User: The target is a lipid/polyisoprenoid-binding YceI-like domain-containing protein from Burkholderiales: MFRKCLLLILCCTGMSGYAADKYIVDQEHTYSNFEYKHWGLSLQRGRFDRNSGSIELDMENKTGSLQIAIEADSINTGSDTFNNILRSTSFFNAEKYPKIFFQSNKLVFNEDKLVQVEGDLTIKDVTRKVTVDITQFDCRFMIIYLKRACGANGYTKILRSDYGVGRYVPFVSDEVTLSFSVEAIKE

The starting design is a 68-residue minibinder: GVTGREREMQRFAKATFLAYKGQLSEESIADFERMFKRLDELDAEGSEAADEEYAKLLKKITTIIFQL

This is the structural model for those sequences.
């Protein structure tokens, strides 16, 4: 007779703020551009029109991740002839490799500004580490969406030969500058 | 049929390829050699379908060498 009530002190280990916010890429305001030299004479430009993905940002901890997909057949140089050749087996082989991927979990901040993203770029069946330098970054509440959104610009340089798409140097330069315009809206 | 202007362009493109062959990768050389050989085969065949394929392939070659 007499149960001793053991007082269980429930220690609520605080809900850690796993407050990575998820943003969905706004395809309408997102482009992937490329630049190369024609006979070393001038820079020629094209873009990929269809880009999708998701971005996780934890601005408190200055961490995040990205998963970006670029539709290889969305290549747009302003010339149907150029577009068809670049989609062909001579270059991107878009029928076999329909997507270019960029994946990262290494975001570098200076205070509240994203300044670099290190990640893996996959073109065709080749994956290489690249560093994207961020030249514009802003996140804020957007009245036009009634949601938080982020925008960024960045660039990196690659060699086409590192990805098995380096044919026809020197007519078409090996070095390519990739530049990005990205907007993403909080889910 | 394949036109004299098209054959003249093929000769110019091939001369350009040969002049720069030493700067091209083995893979690029093999591609051009196959494509130029295929142009000769299509010219010799002479069908309407062969003429159409010839024109497309010549445009591809000249775009790669001179335009891209």
């Amino acid at each position: 007779m007499f149960r001793k009530c053991l007082l269980l002190i429930l220690c609520c280990t605080g809900m850690s703020g796993y407050a990575a916010d998820k943003y969905i890429v706004d395809q309408e305001h997102t482009y992937s551009n490329f630049e190369y030299k024609h006979w070393g004479l001038s820079l020629q430009r094209g873009r990929f029109d269809r880009n999708s993905g998701s971005i996780e940002l934890d601005m408190e901890n200055k961490t995040g991740s990205l998963q970006i997909a670029i539709e290889a057949d969305s290549i747009n140089t302003g010339s149907d002839t150029f577009n068809n050749i670049l989609r062909s087996t001579s270059f991107f082989n878009a029928e076999k490799y329909p997507k270019i991927f960029f994946q990262s979990n290494k975001l570098v901040f200076n205070e509240d500004k994203l300044v670099q993203v290190e990640g893996d770029l996959t073109i065709k069946d080749v994956t290489r580490k690249v560093t994207v330098d961020i030249t514009q970054f802003d996140c804020r509440f957007m009245i036009i969406y009634l949601k938080r959104a982020c925008g960024a610009n960045g660039y990196t340089k690659i060699l086409r030969s590192d990805y098995g798409v380096g044919r026809y140097v020197p007519f078409v330069s090996d070095e390519v500058t990739l530049s990005f315009s990205v907007e993403a809206i909080k889910e | 049929g394949v036109t004299g202007r098209e054959r003249e362009m093929q000769r110019f493109a091939k001369a350009t390829f040969l002049a720069y062959k030493g700067q091209l990768s083995e893979e690029s050389i093999a591609d051009f050699e196959r494509m130029f050989k295929r142009l000769d085969e299509l010219d010799a065949e002479g069908s309407e379908a062969a003429d159409e394929e010839y024109a497309k392939l010549l445009k591809k070659i000249t775009t790669i060498i001179f335009q891209l």

Where do they meet?

Expert: The site is rich in aromatic residues. It spans the target's strand residues Tyr36 and His38, a helix bearing Thr81, Phe82 and Ile85, and loops that include Trp39 and Arg167 through Val172. The binder's first two helices face those loops, while its third helix and tail reach the helix and strand. All structures and effects here are computational predictions judged at the interface, not measurements.

User: What does Leu68→Met do at the binder's C-terminus?

Expert: It ranks better and becomes the working design. Methionine keeps the backbone hydrogen bond to target Tyr36 and the packing against Phe82, Leu86 and Phe91, trading Val172 for Ile85. Its flexible, unbranched chain may fit this hydrophobic patch more easily.

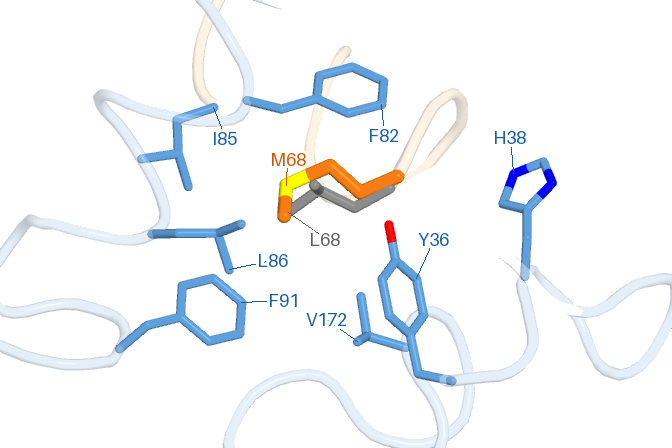
Leu68→Met, old side chain gray and new orange, with target residues including Tyr36, Phe82 and Ile85 in blue. Here and below, any dashes link polar atoms that lie close in one sampled model; a bond that most other predictions lack is treated as absent in the text.

User: And Glu6→Gln/Gln23→Arg, in helix 1?

Expert: The calculation disfavors the pair, so it is dropped. Binder position 6 has no lasting target contact either way, and arginine rests on target Pro170 as glutamine does. Binder Leu24 loses its contact with target Tyr168, which may be the cost, but neither change can be singled out.

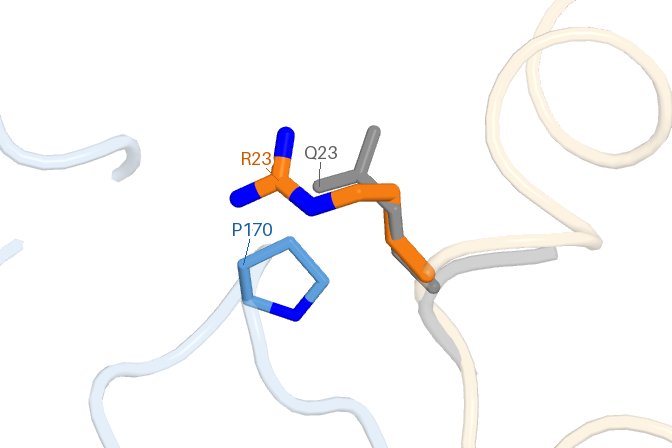
Gln23→Arg beside target Pro170.

User: How does Glu27→His fare in helix 2?

Expert: Predicted affinity is far lower, and glutamate stays. Glutamate forms a salt bridge with target Arg167, whereas histidine, mostly uncharged, only grazes it. Losing the negative charge is a plausible cause.

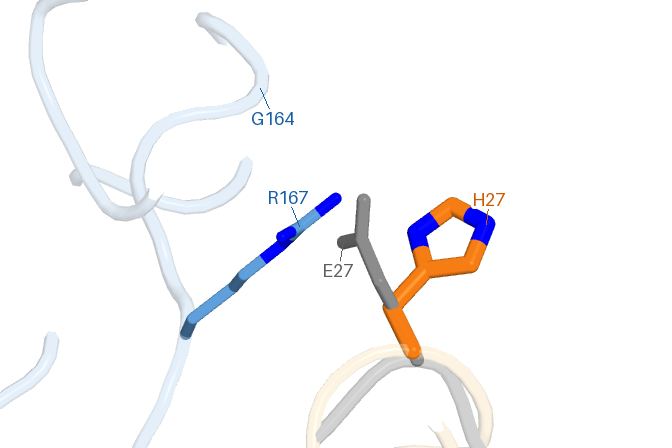
Glu27→His with target Gly164 and Arg167.

User: What about Leu24→Gly, in the loop between those helices?

Expert: It ranks far worse and is discarded. Leucine lies against target Tyr168 and Phe171; with glycine, the binder cannot be placed reliably. The change probably removes hydrophobic cover from those rings and loosens the loop.

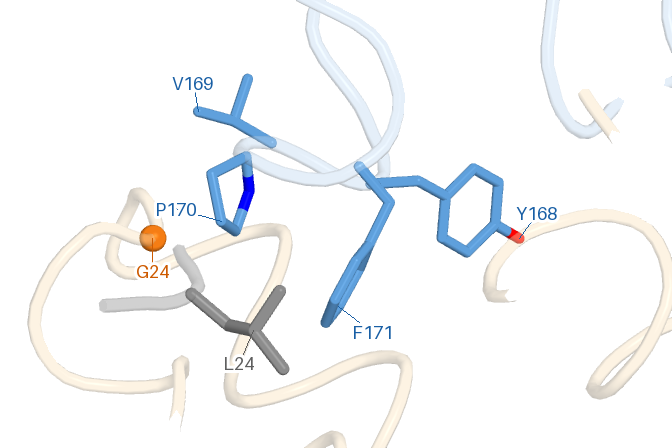
Leu24→Gly with target Tyr168, Val169, Pro170 and Phe171.

User: What does Lys60→Val do in helix 3?

Expert: The ranking hardly moves, so the working design stands. Valine gives up lysine's hydrogen bond to target Ser90 but still meets Ile85, suggesting that the bond contributes little.

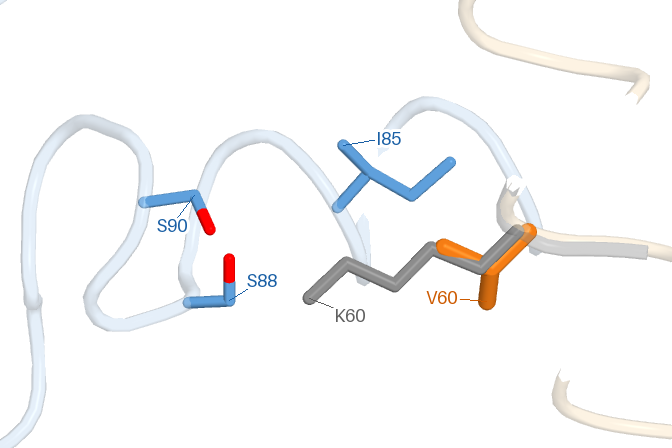
Lys60→Val near target Ile85, Ser88 and Ser90.

User: And reversing the charge, with Lys60→Glu?

Expert: This is also computed to be neutral and is not adopted. Again the contact with target Ile85 survives and the bond to Ser90 goes. Charge seems unimportant here.

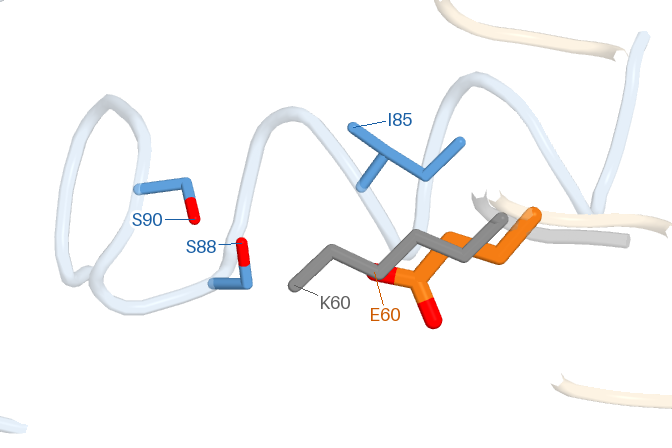
Lys60→Glu near target Ile85, Ser88 and Ser90.

User: How about Thr16→Phe in helix 1?

Expert: By the model, this design is less likely to bind, so threonine remains. Both side chains sit against target Trp39, leaving the drop unexplained by contacts. The ring may be too bulky.

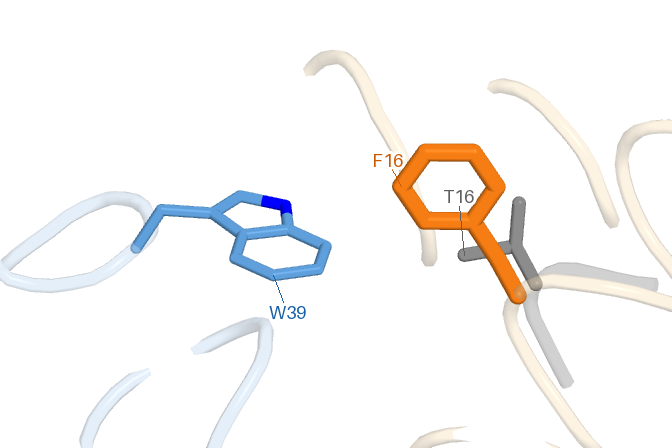
Thr16→Phe beside target Trp39.

User: Back in helix 2, what comes of Glu27→Asp?

Expert: Predicted affinity is about the same, and glutamate is retained. The shorter aspartate loses the salt bridge and scarcely reaches target Arg167, much like histidine. Their different outcomes suggest that a nearby negative charge matters more than the bridge itself.

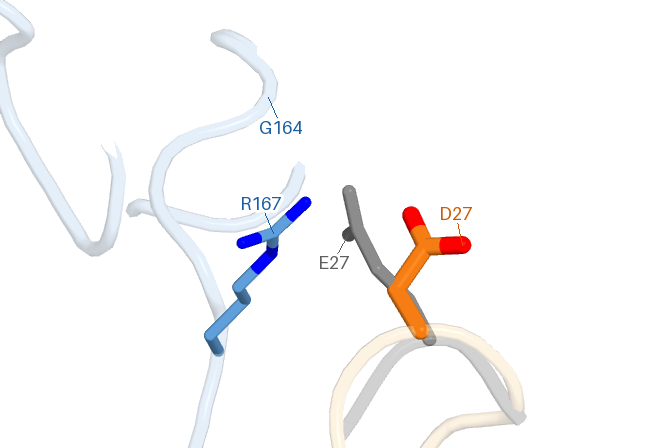
Glu27→Asp with target Gly164 and Arg167.

User: And Phe66→Trp, near the end of helix 3?

Expert: It ranks level with the working design and is set aside. Either residue bonds to target His38 through its backbone, which may explain the tolerance. Nearby, binder Gln67 leaves target Phe82, and binder Met68 trades target Leu86 for Val172.

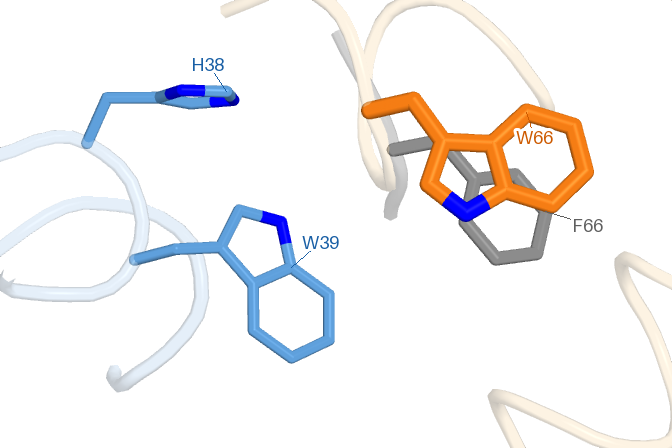
Phe66→Trp with target His38 and Trp39.

User: What happens in the round with Lys60→Val/Gln67→Asp?

Expert: The pair is computed to be favorable, and both enter the working design. Valine keeps the contact with target Ile85 without the bond to Ser90. Aspartate gives up glutamine's packing against target Phe82 and just brushes His38, while binder Met68 shifts from target Leu86 to Val172. Since valine alone is neutral, the gain seems to need aspartate, by itself or in combination, though the contacts do not show why.

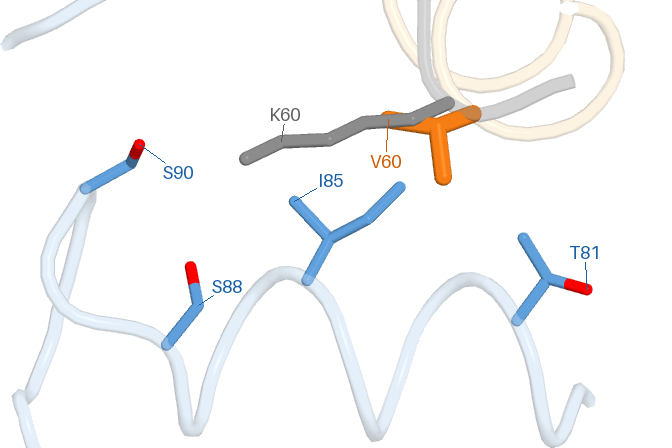
Lys60→Val with target Thr81, Ile85, Ser88 and Ser90.

User: What about Phe12→Leu in helix 1?

Expert: The calculation is indifferent, so phenylalanine stays. Neither side chain is in sustained contact with the target.

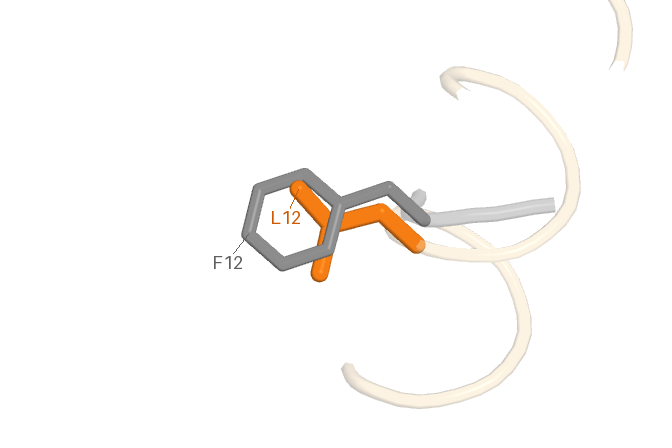
Phe12→Leu, with no target residue near enough to draw.

User: And Glu52→Ala in helix 3?

Expert: It ranks about the same and is not carried forward. This position also lies off the interface before and after, so its charge appears dispensable.

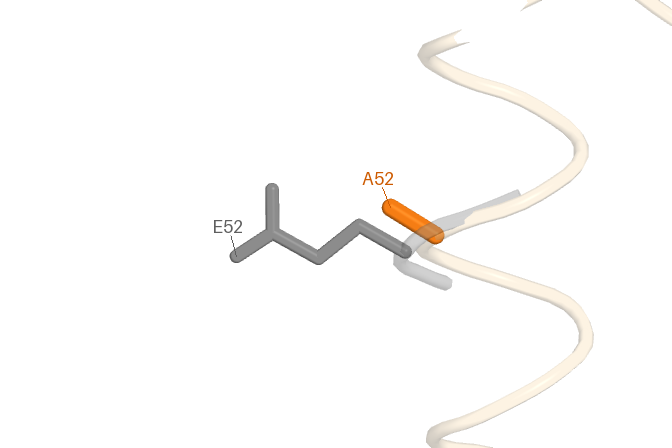
Glu52→Ala, with no target residue in drawing range.

User: How does Ile65→Trp/Met68→Trp fare?

Expert: It is strongly disfavored by the calculation, and both changes are dropped. In the working design, Ile65 lies against target Phe171 and Met68 against target Phe82, Ile85, Phe91 and Val172, while their backbones bond to target Trp39 and Tyr36. The tryptophans leave no dependable binding arrangement. Crowding is plausible, but either change could be responsible.

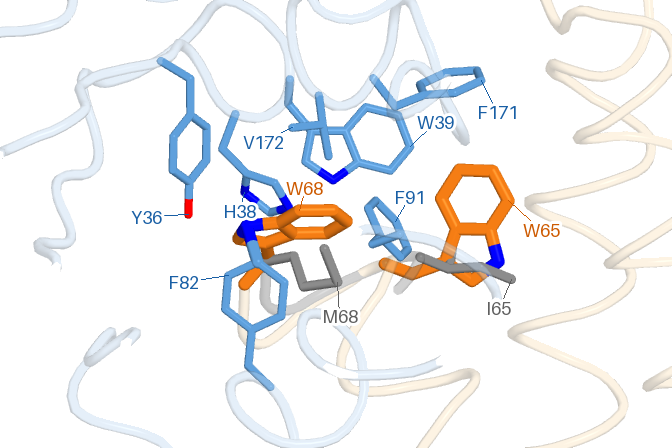
Ile65→Trp/Met68→Trp with target residues including Tyr36, Trp39, Phe82 and Phe171.

User: What does Tyr20→Ile do in helix 1?

Expert: Predicted affinity is much lower, so tyrosine is kept. Isoleucine still meets target Trp39 and Phe171 and adds Pro170, but binder Gln23 loses target Pro170 and binder Leu24 loses target Tyr168. The flat ring may both suit its aromatic partners and hold its neighbors in place.

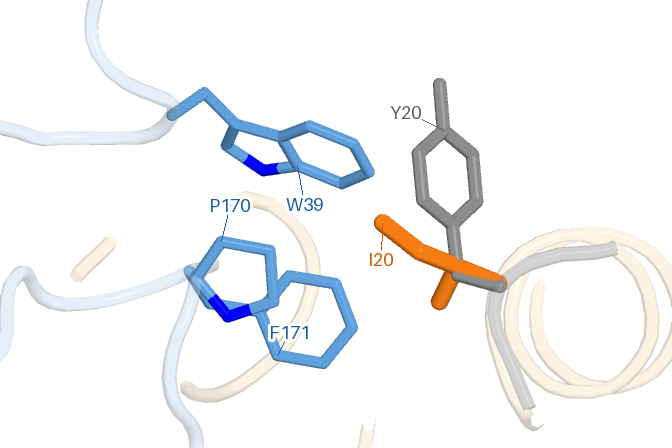
Tyr20→Ile with target Trp39, Pro170 and Phe171.

User: And Phe32→Leu in helix 2?

Expert: The model makes this design more likely to bind, and leucine joins the working design. Phenylalanine touches target Tyr168 and Phe171, leucine only Tyr168, and binder Met68 also loses target Phe91. These losses do not explain the gain; perhaps the smaller side chain lets the helix settle more comfortably.

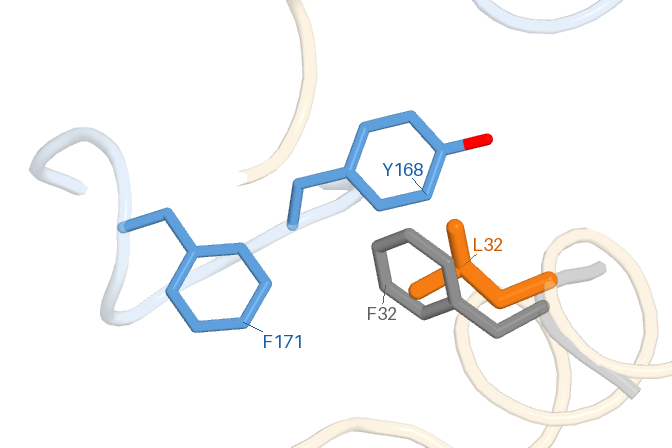
Phe32→Leu with target Tyr168 and Phe171.

User: What comes of Ile65→Tyr/Phe66→Asn in helix 3?

Expert: The pair ranks far worse and is rejected. The original residues make backbone hydrogen bonds to target Trp39 and His38, with isoleucine against Phe171, but the variant's placement is too uncertain to read contacts from. Both rounds that put a large ring at binder position 65 fare badly, hinting at limited room, though neither isolates that change.

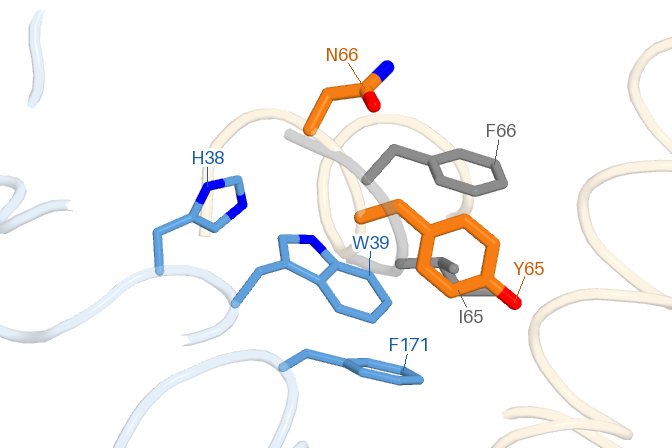
Ile65→Tyr/Phe66→Asn with target His38, Trp39 and Phe171.

User: And Thr62→Lys, in the same helix?

Expert: Predicted affinity is higher, and lysine is adopted. Neither residue steadily touches the target, although binder Met68 exchanges target Ile85 for Tyr168. The effect is presumably indirect, perhaps because lysine suits a helix better than the branched threonine.

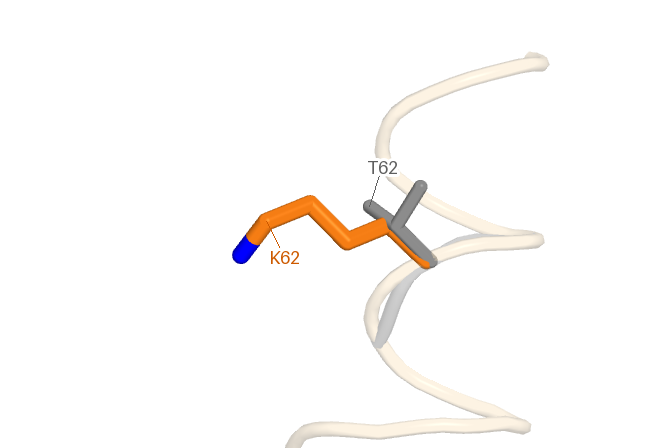
Thr62→Lys, with no target residue close enough to show.

User: Which design ranks best overall?

Expert: The one carrying Phe32→Leu/Lys60→Val/Thr62→Lys/Gln67→Asp/Leu68→Met, which ranks far better than the start and has a confidently predicted interface: GVTGREREMQRFAKATFLAYKGQLSEESIADLERMFKRLDELDAEGSEAADEEYAKLLKVIKTIIFDM

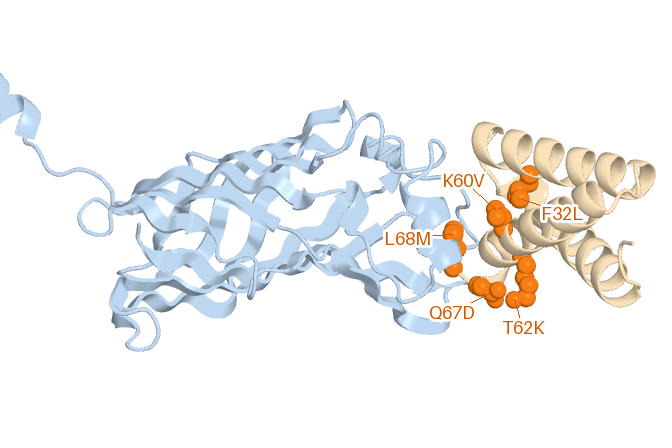
The final complex, target pale blue and binder pale orange, with side chains that differ from the start as orange spheres.

User: What does this target want from a binder?

Expert: The predictions favor well-fitted hydrophobic cover for target Trp39, Tyr168 and Phe171. On the binder, that means tyrosine over isoleucine at 20, leucine at 24, and leucine over phenylalanine at 32. They also favor an acidic residue at binder position 27, near target Arg167, and flexible methionine at binder position 68, against target Phe82.

The binder's backbone at 65, 66 and 68 bonds to target Trp39, His38 and Tyr36 in both the starting and final designs. Binder Ser28 and Asp31 likewise keep their hydrogen bonds to target Tyr168, though neither is varied. Lysine at binder position 62 is favored, as is aspartate at 67 alongside valine at 60, while positions 12, 52 and 60 tolerate the single changes tried.

By these calculations, a binder should avoid glycine at 24, histidine at 27, phenylalanine at 16 and the Glu6→Gln/Gln23→Arg pair. Large rings at 65 and 68 are also suspect, although that evidence comes only from paired changes.